The target is a GFA family protein from Rhodobacterales. The site is made mostly of loops, drawn from two stretches far apart in its sequence, and the binder is a helical miniprotein of 80 residues.

Target sequence: MSRSVTASCHCGAVRIRATLRGDHLLPSRCTCSFCRRRQAGNVSADLGSLEILSGESALRLYQFGSQTAAHYFCGTCGIYTHHKRRSDPTEIGINIGCIDGAEPWQFEPMPWNDGINHPSDASD

Starting binder sequence: GYYRELGLSPKVVRRIYRLAEEAGDLDAARYFLMFLKNAEEAARAGDTRMARRFREAARRFFVEYFGEENFRELVRLARQ

This is the structural model for those sequences.
């Protein structure tokens, strides 16, 4: 059974909805160069379920390297909301700090995956 | 008193994935193993406090998801 969540940036301009890959919020962090600077915990959801409920015109995209990963943030308040993963093109990550009803401190210590030295993740 | 580190041996990993497959959610197995890998990395770096914290987080998650009985059996298997 899968769970639907809604998420928003800080200023409220951007709101999204998506379906998690499971019944639980299982947030983790990536250690790659980009993610270590952003410091966001992410939960996995299905790309095909992603709905931009409002604020599509405020969304900004950042990409680097091979440009297969796509990182979205609100252009008004700067808050990262979601990203498309390079390792699984059917998956998105959603910033746990943006998810309605989620309290990120309840997930500490949050685990991390190796974005530097793990060949199967092949991310920057 | 506090139980000791679980190894990531093939037999332990296989048992975890079997439990997750029976529950229909392989992501739970991956999440549990992520905690264990983080604990090993912390221990290898000499950070025994963080290694303990990740092992306890792993235990709490596993017990919540798969139950205490399965956790005790997993520990028993790991000690063989």

All structures and binding effects here are computed, not measured. Each trial mutates the running best, initially the starting binder, and is compared with it.

Which way does predicted affinity move with Phe35 to Gln and Arg53 to Lys? Phe35, on the binder's third helix, rests against target Pro111, while Arg53, on the fourth, grazes target Pro109.

Downward, so both are dropped. The new residues make much the same contacts. A polar amide may suit the proline less well than an aromatic ring does, but the two mutations are not separated.

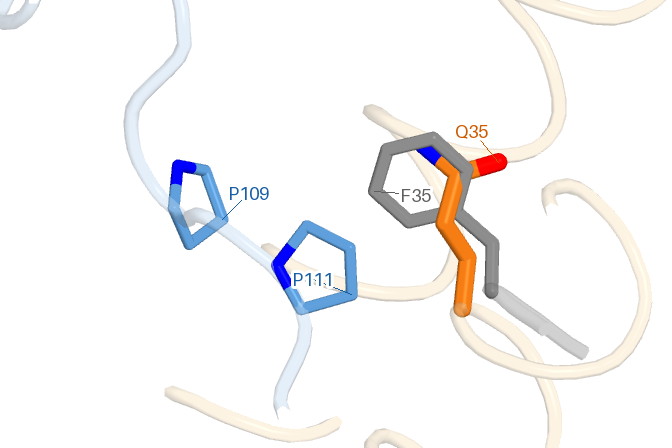
Phe35 to Gln beside target Pro109 and Pro111, with the old side chain gray, the new one orange and target residues blue. Each close-up shows one of several predicted models, with close polar atoms joined by dashes; the discussion ignores those that don't recur across predictions.

Is Lys37 to Arg expected to let the binder engage the target more strongly? This third-helix lysine has no lasting contact with the target.

No, about as strongly, and lysine stays. The arginine only brushes target Trp112, Asn113 and Asp114, probably too lightly to matter.

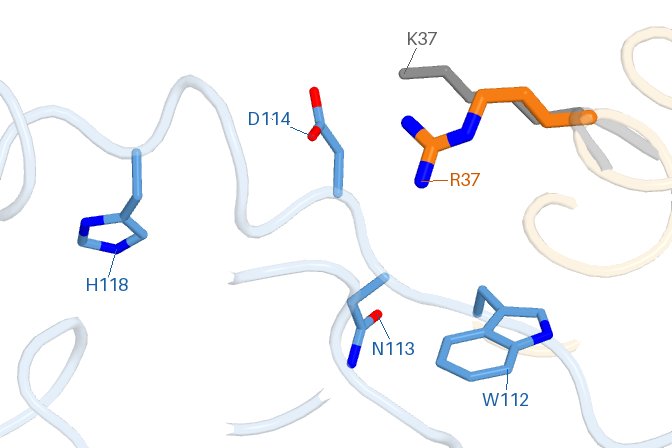
Lys37 to Arg near target Trp112, Asn113 and Asp114.

Do Met34 to Arg, Phe54 to Ile and Tyr65 to Met improve modelled binding? Met34, on the third helix, lies across target Ser28, Pro111, Trp112 and Asn113. On the fourth, Phe54 meets target Pro109 and Tyr65 meets target His24.

No, it stays about the same, and none is kept. Arg34 retains target Pro111 and Asn113 and hydrogen-bonds to the latter, Ile54 loses steady contact, and Met65 still meets target His24. Gains and losses may cancel.

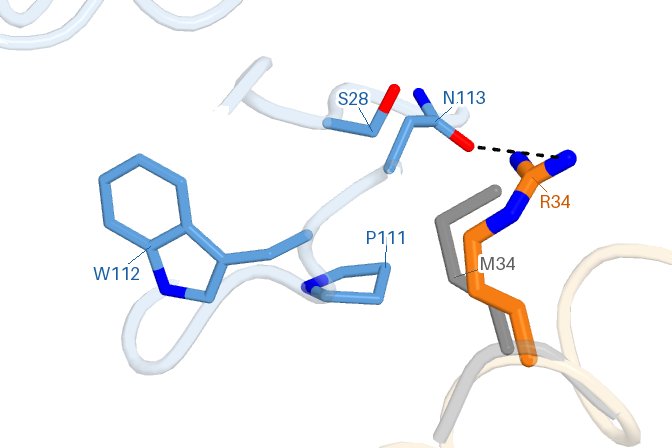
Met34 to Arg with target Ser28, Pro111, Trp112 and Asn113.

If only predicted gains count, does Asp27 to Glu with Phe35 to Tyr qualify? Asp27, on the third helix, scarcely reaches target Arg21 and Leu26, and Phe35 rests on target Pro111.

It qualifies; predicted binding goes up, and this becomes the running best. The longer Glu27 lies against target Arg21, while Tyr35 keeps the proline contact and adds a hydrogen bond to the backbone of target Pro109. Either could account for the gain, which comes although binder Asp25 now sits near the like-charged target Asp23.

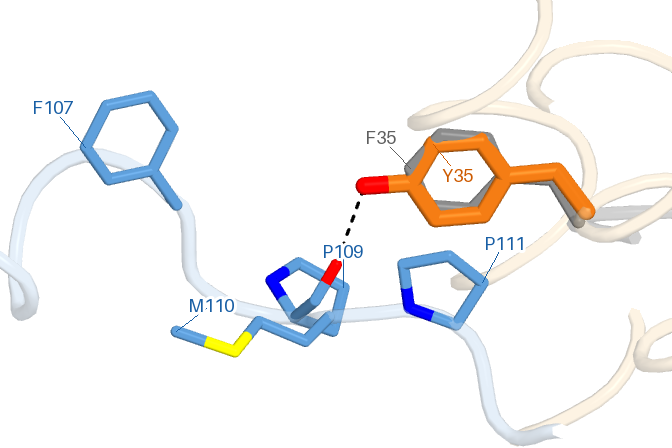
Phe35 to Tyr with target Phe107, Pro109, Met110 and Pro111.

Where does computed affinity go with Arg30 to Asn? Arg30 sits on the third helix without a steady partner on the target.

Nowhere; it stays put, and arginine remains. Asparagine finds no partner either, which likely explains the indifference.

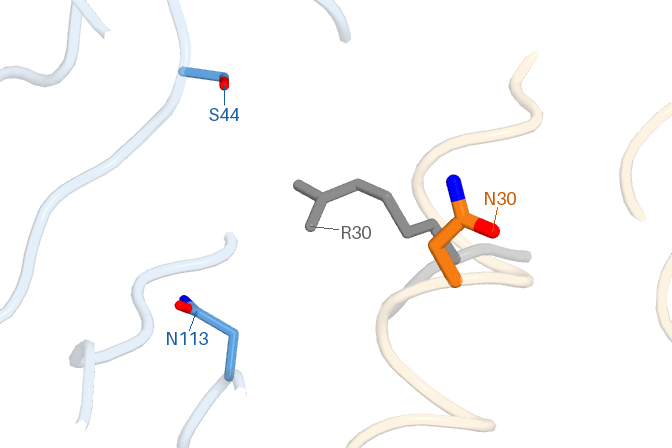
Arg30 to Asn with target Ser44 and Asn113.

Will Phe61 to Val give a stronger predicted hold on the target? This fourth-helix ring leans on target Leu26.

No, about as strong, so Phe61 stays. Valine falls short of the leucine, and binder Arg53 replaces Ala57 against target Pro109. The ring's contact appears dispensable, unless that shift compensates.

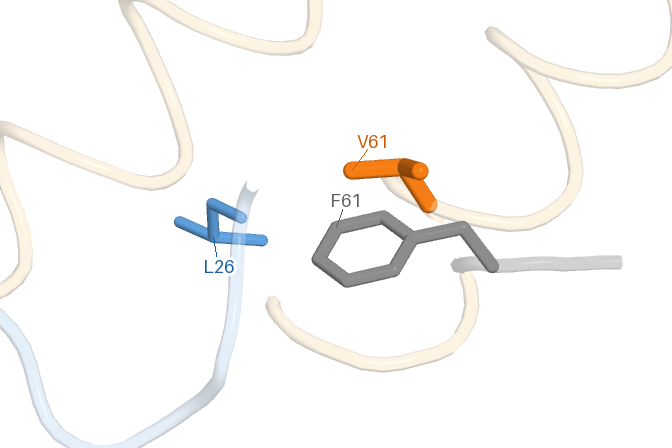
Phe61 to Val beside target Leu26.

Is the binder predicted to bind better with Glu27 to Asp, Tyr35 to Asp and Phe54 to Pro? Glu27 touches target Arg21, Tyr35 engages target Pro109 and Pro111, and Phe54 covers target Pro109.

No, far worse, and all are discarded. The model cannot place this variant reliably, so its contacts are unknown. Proline may disrupt the fourth helix, and a charged Asp35 would be a poor partner for the target's prolines.

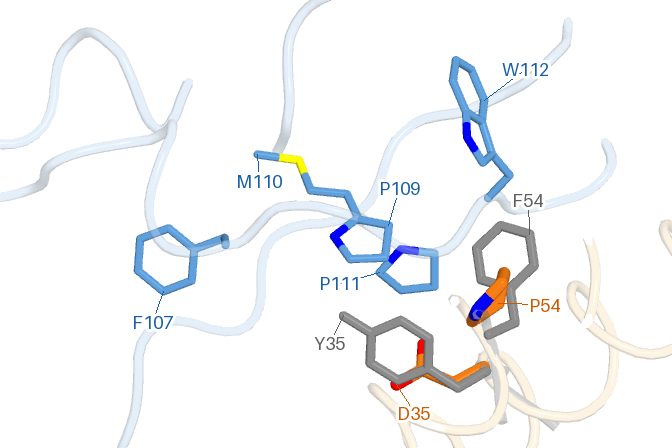
Tyr35 to Asp and Phe54 to Pro, laid onto the earlier design's pose, near target Pro109 and Pro111.

Does the set Glu27 to Asp, Tyr35 to Gln and Asn38 to Leu qualify as an improvement? Glu27 meets target Arg21, and Tyr35 target Pro109 and Pro111. Asn38, on the third helix, touches target Pro111 and hydrogen-bonds to the backbone of target Trp112.

It doesn't; predicted binding drops sharply, and no trustworthy bound arrangement emerges. Leucine's side chain cannot make the asparagine's hydrogen bond and glutamine lacks the tyrosine's ring, so several losses may combine.

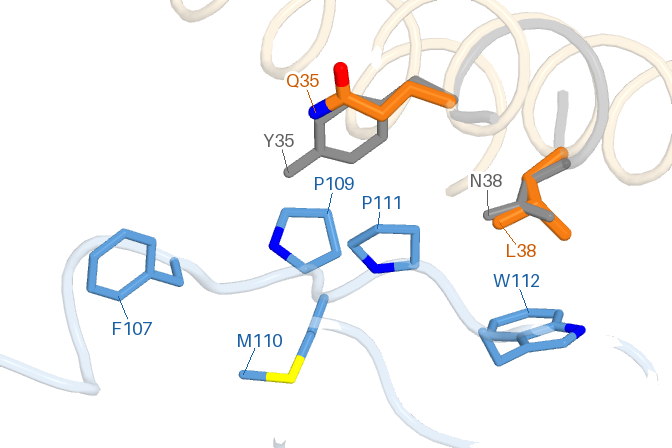
Asn38 to Leu and Tyr35 to Gln with target Pro109, Pro111 and Trp112.

In which direction do Glu27 to Thr, Tyr31 to His and Ala57 to Val move modelled affinity? Tyr31, on the third helix, nestles against target Leu26, Pro27 and Pro111 and hydrogen-bonds to the backbone of that Pro27. Binder Glu27 touches target Arg21, and Ala57, on the fourth helix, target Pro109.

Downward, so the running best stands. Thr27 and Val57 keep those partners, but His31 loses target Pro27, hydrogen bond included. Binder Met34 also loses target Trp112, while Arg53 gains target Pro109. The shorter reach of histidine is a plausible cause, though not an isolated one.

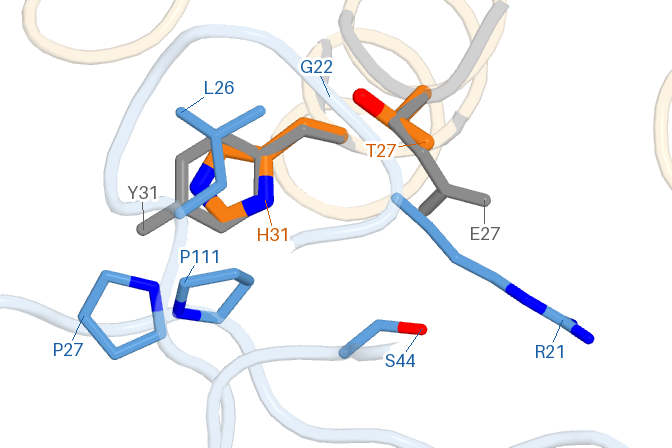
Tyr31 to His and Glu27 to Thr with target Arg21, Leu26, Pro27 and Pro111.

Will Tyr31 to Leu and Asn38 to Ile let the binder engage more strongly? Both original residues touch target Pro111, and they hydrogen-bond to the target backbone at Pro27 and Trp112, respectively.

No, far less strongly by prediction, and neither is kept. The binder's placement becomes uncertain. Neither new side chain can form a hydrogen bond, which suggests that hydrophobic bulk is not enough here.

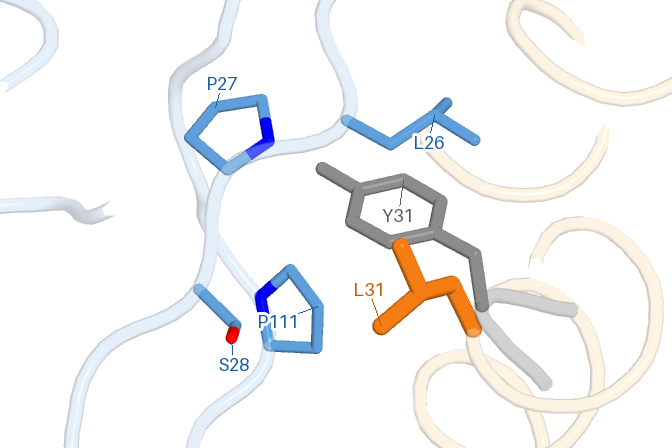
Tyr31 to Leu with target Leu26, Pro27, Ser28 and Pro111.

Does Tyr35 to Leu make for better binding? The tyrosine rests on target Pro111 and hydrogen-bonds to the backbone of target Pro109.

No, computed binding is worse, and tyrosine stays. Leucine keeps the packing but loses the bond, while binder Phe54 picks up target Met110 and Pro111. This single mutation shows that Tyr35 matters in the model, probably by pairing a ring with a well-placed hydroxyl.

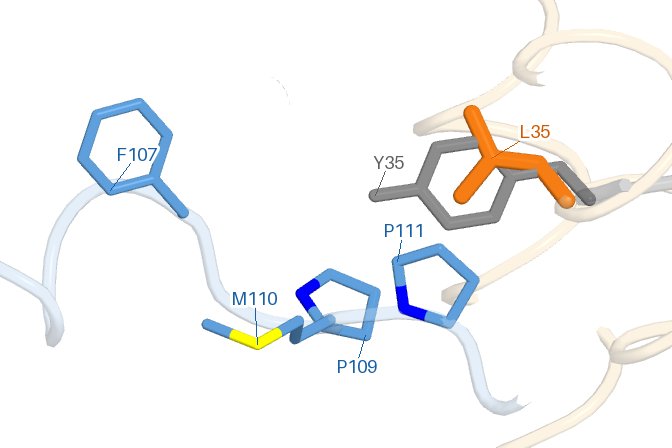
Tyr35 to Leu with target Pro109, Met110 and Pro111.

With room only for variants that improve binding, does Tyr65 to Ile qualify? The fourth-helix tyrosine lies against target His24.

It qualifies; predicted binding rises, and Ile65 joins the running best. The smaller, branched side chain touches the same histidine, so the contacts alone do not explain the gain.

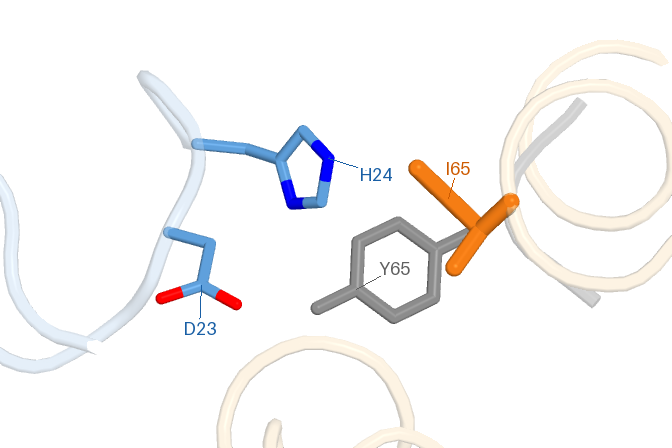
Tyr65 to Ile beside target Asp23 and His24.

Which way does predicted affinity shift with Asp25 to Glu? From a binder loop, Asp25 hydrogen-bonds to target His24 and to the backbone of target Asp23, whose negative charge lies close to its own.

Neither way; it holds level, and the running best is unchanged. Glu25 keeps the histidine bond and the like-charged neighbor but loses the backbone bond, apparently at little cost.

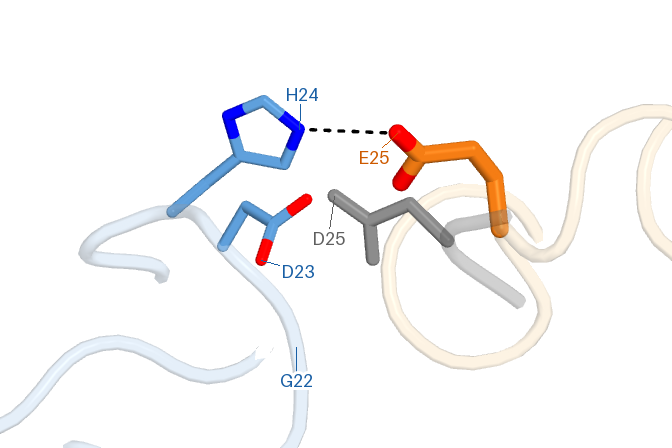
Asp25 to Glu with target Gly22, Asp23 and His24.

Are Met34 to Val, Tyr35 to Trp and Ala57 to Phe expected to strengthen engagement? Met34 spans target Ser28 and Pro111 through Asn113, Tyr35 engages target Pro109 and Pro111, and Ala57 touches target Pro109.

No, they are expected to weaken it greatly, and all are dropped. Val34 reaches only target Pro111, and Trp35 covers target Pro109 through Pro111 without the hydrogen bond. Phe57 meets target Pro109, which binder Phe54 loses. Lost reach, the missing bond and crowding may each contribute.

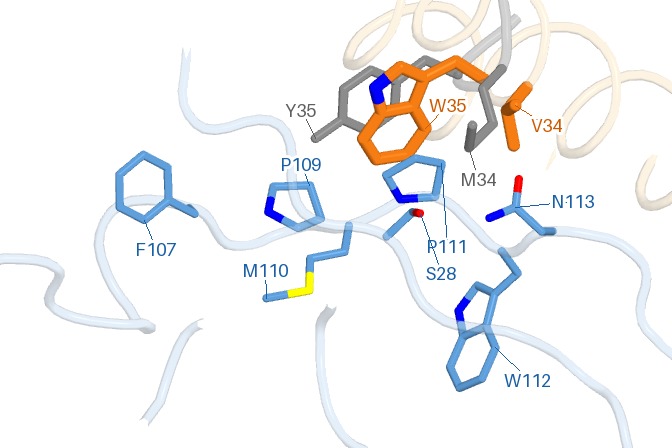
Tyr35 to Trp and Met34 to Val with target Ser28 and Pro109 through Asn113.

Does Tyr31 to Lys help the binder bind? The tyrosine bridges target Leu26, Pro27 and Pro111, with a hydrogen bond to the Pro27 backbone.

No, modelled binding is far worse, so Tyr31 remains. Lysine touches target Leu26 and Ser28 and bonds to the leucine's backbone, but leaves both prolines. Binder Met34 also loses target Ser28 and Trp112. A flexible, charged chain seems unable to replace a ring that links both stretches of the site.

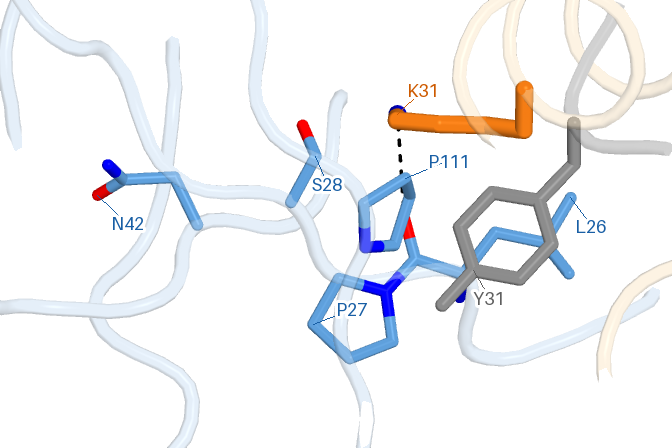
Tyr31 to Lys with target Leu26, Pro27, Ser28 and Pro111.

Do Asp25 to Glu, Met34 to Leu and Phe54 to Tyr together qualify as a gain? Asp25 bonds to target Asp23 and His24, Met34 spans target Ser28 and Pro111 through Asn113, and Phe54 rests on target Pro109.

They qualify; predicted binding goes up, and all are kept. Glu25 retains the bond to target His24 but not to Asp23, Leu34 gives up only target Ser28, and Tyr54 stays on the proline. Since Glu25 alone changes little, the gain probably involves Leu34 or Tyr54, though the contacts do not show why.

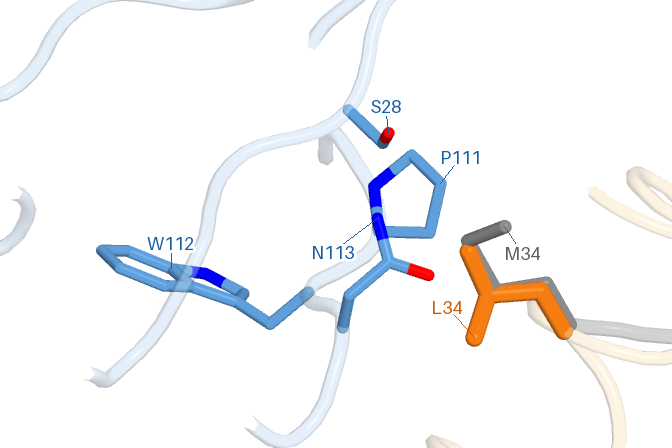
Met34 to Leu with target Ser28, Pro111, Trp112 and Asn113.

This design is the overall best, predicted to bind far better than the start and modelled with a confident interface. It carries Asp25 to Glu, Asp27 to Glu, Met34 to Leu, Phe35 to Tyr, Phe54 to Tyr and Tyr65 to Ile.

Final binder sequence: GYYRELGLSPKVVRRIYRLAEEAGELEAARYFLLYLKNAEEAARAGDTRMARRYREAARRFFVEIFGEENFRELVRLARQ

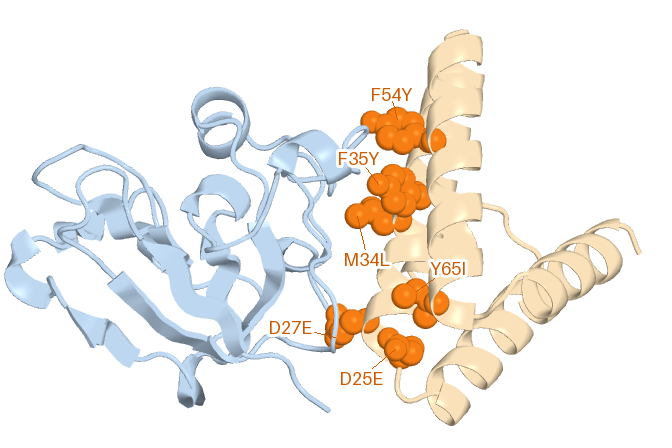
The final complex, with the target pale blue, the binder pale orange and side chains that differ from the start as orange spheres.

The predictions favor a binder whose third helix gathers around target Pro111 and hydrogen-bonds to the nearby loop backbone. Tyrosines at binder positions 31 and 35 have the clearest support, bonding to target Pro27 and Pro109. Asn38, bonding to target Trp112, and Leu or Met at 34 also appear useful, though they are tested only alongside other mutations.

Around this core, the favored binder has Ile65 against target His24 and, less certainly, Glu27 against target Arg21 and an aromatic residue at 54 against target Pro109. Binder positions 25, 30, 37 and 61 tolerate the substitutions tried. The predictions argue against replacing Tyr31 or Tyr35, and suggest caution with a hydrophobic residue at 38, valine at 34, proline at 54 or added bulk at 57.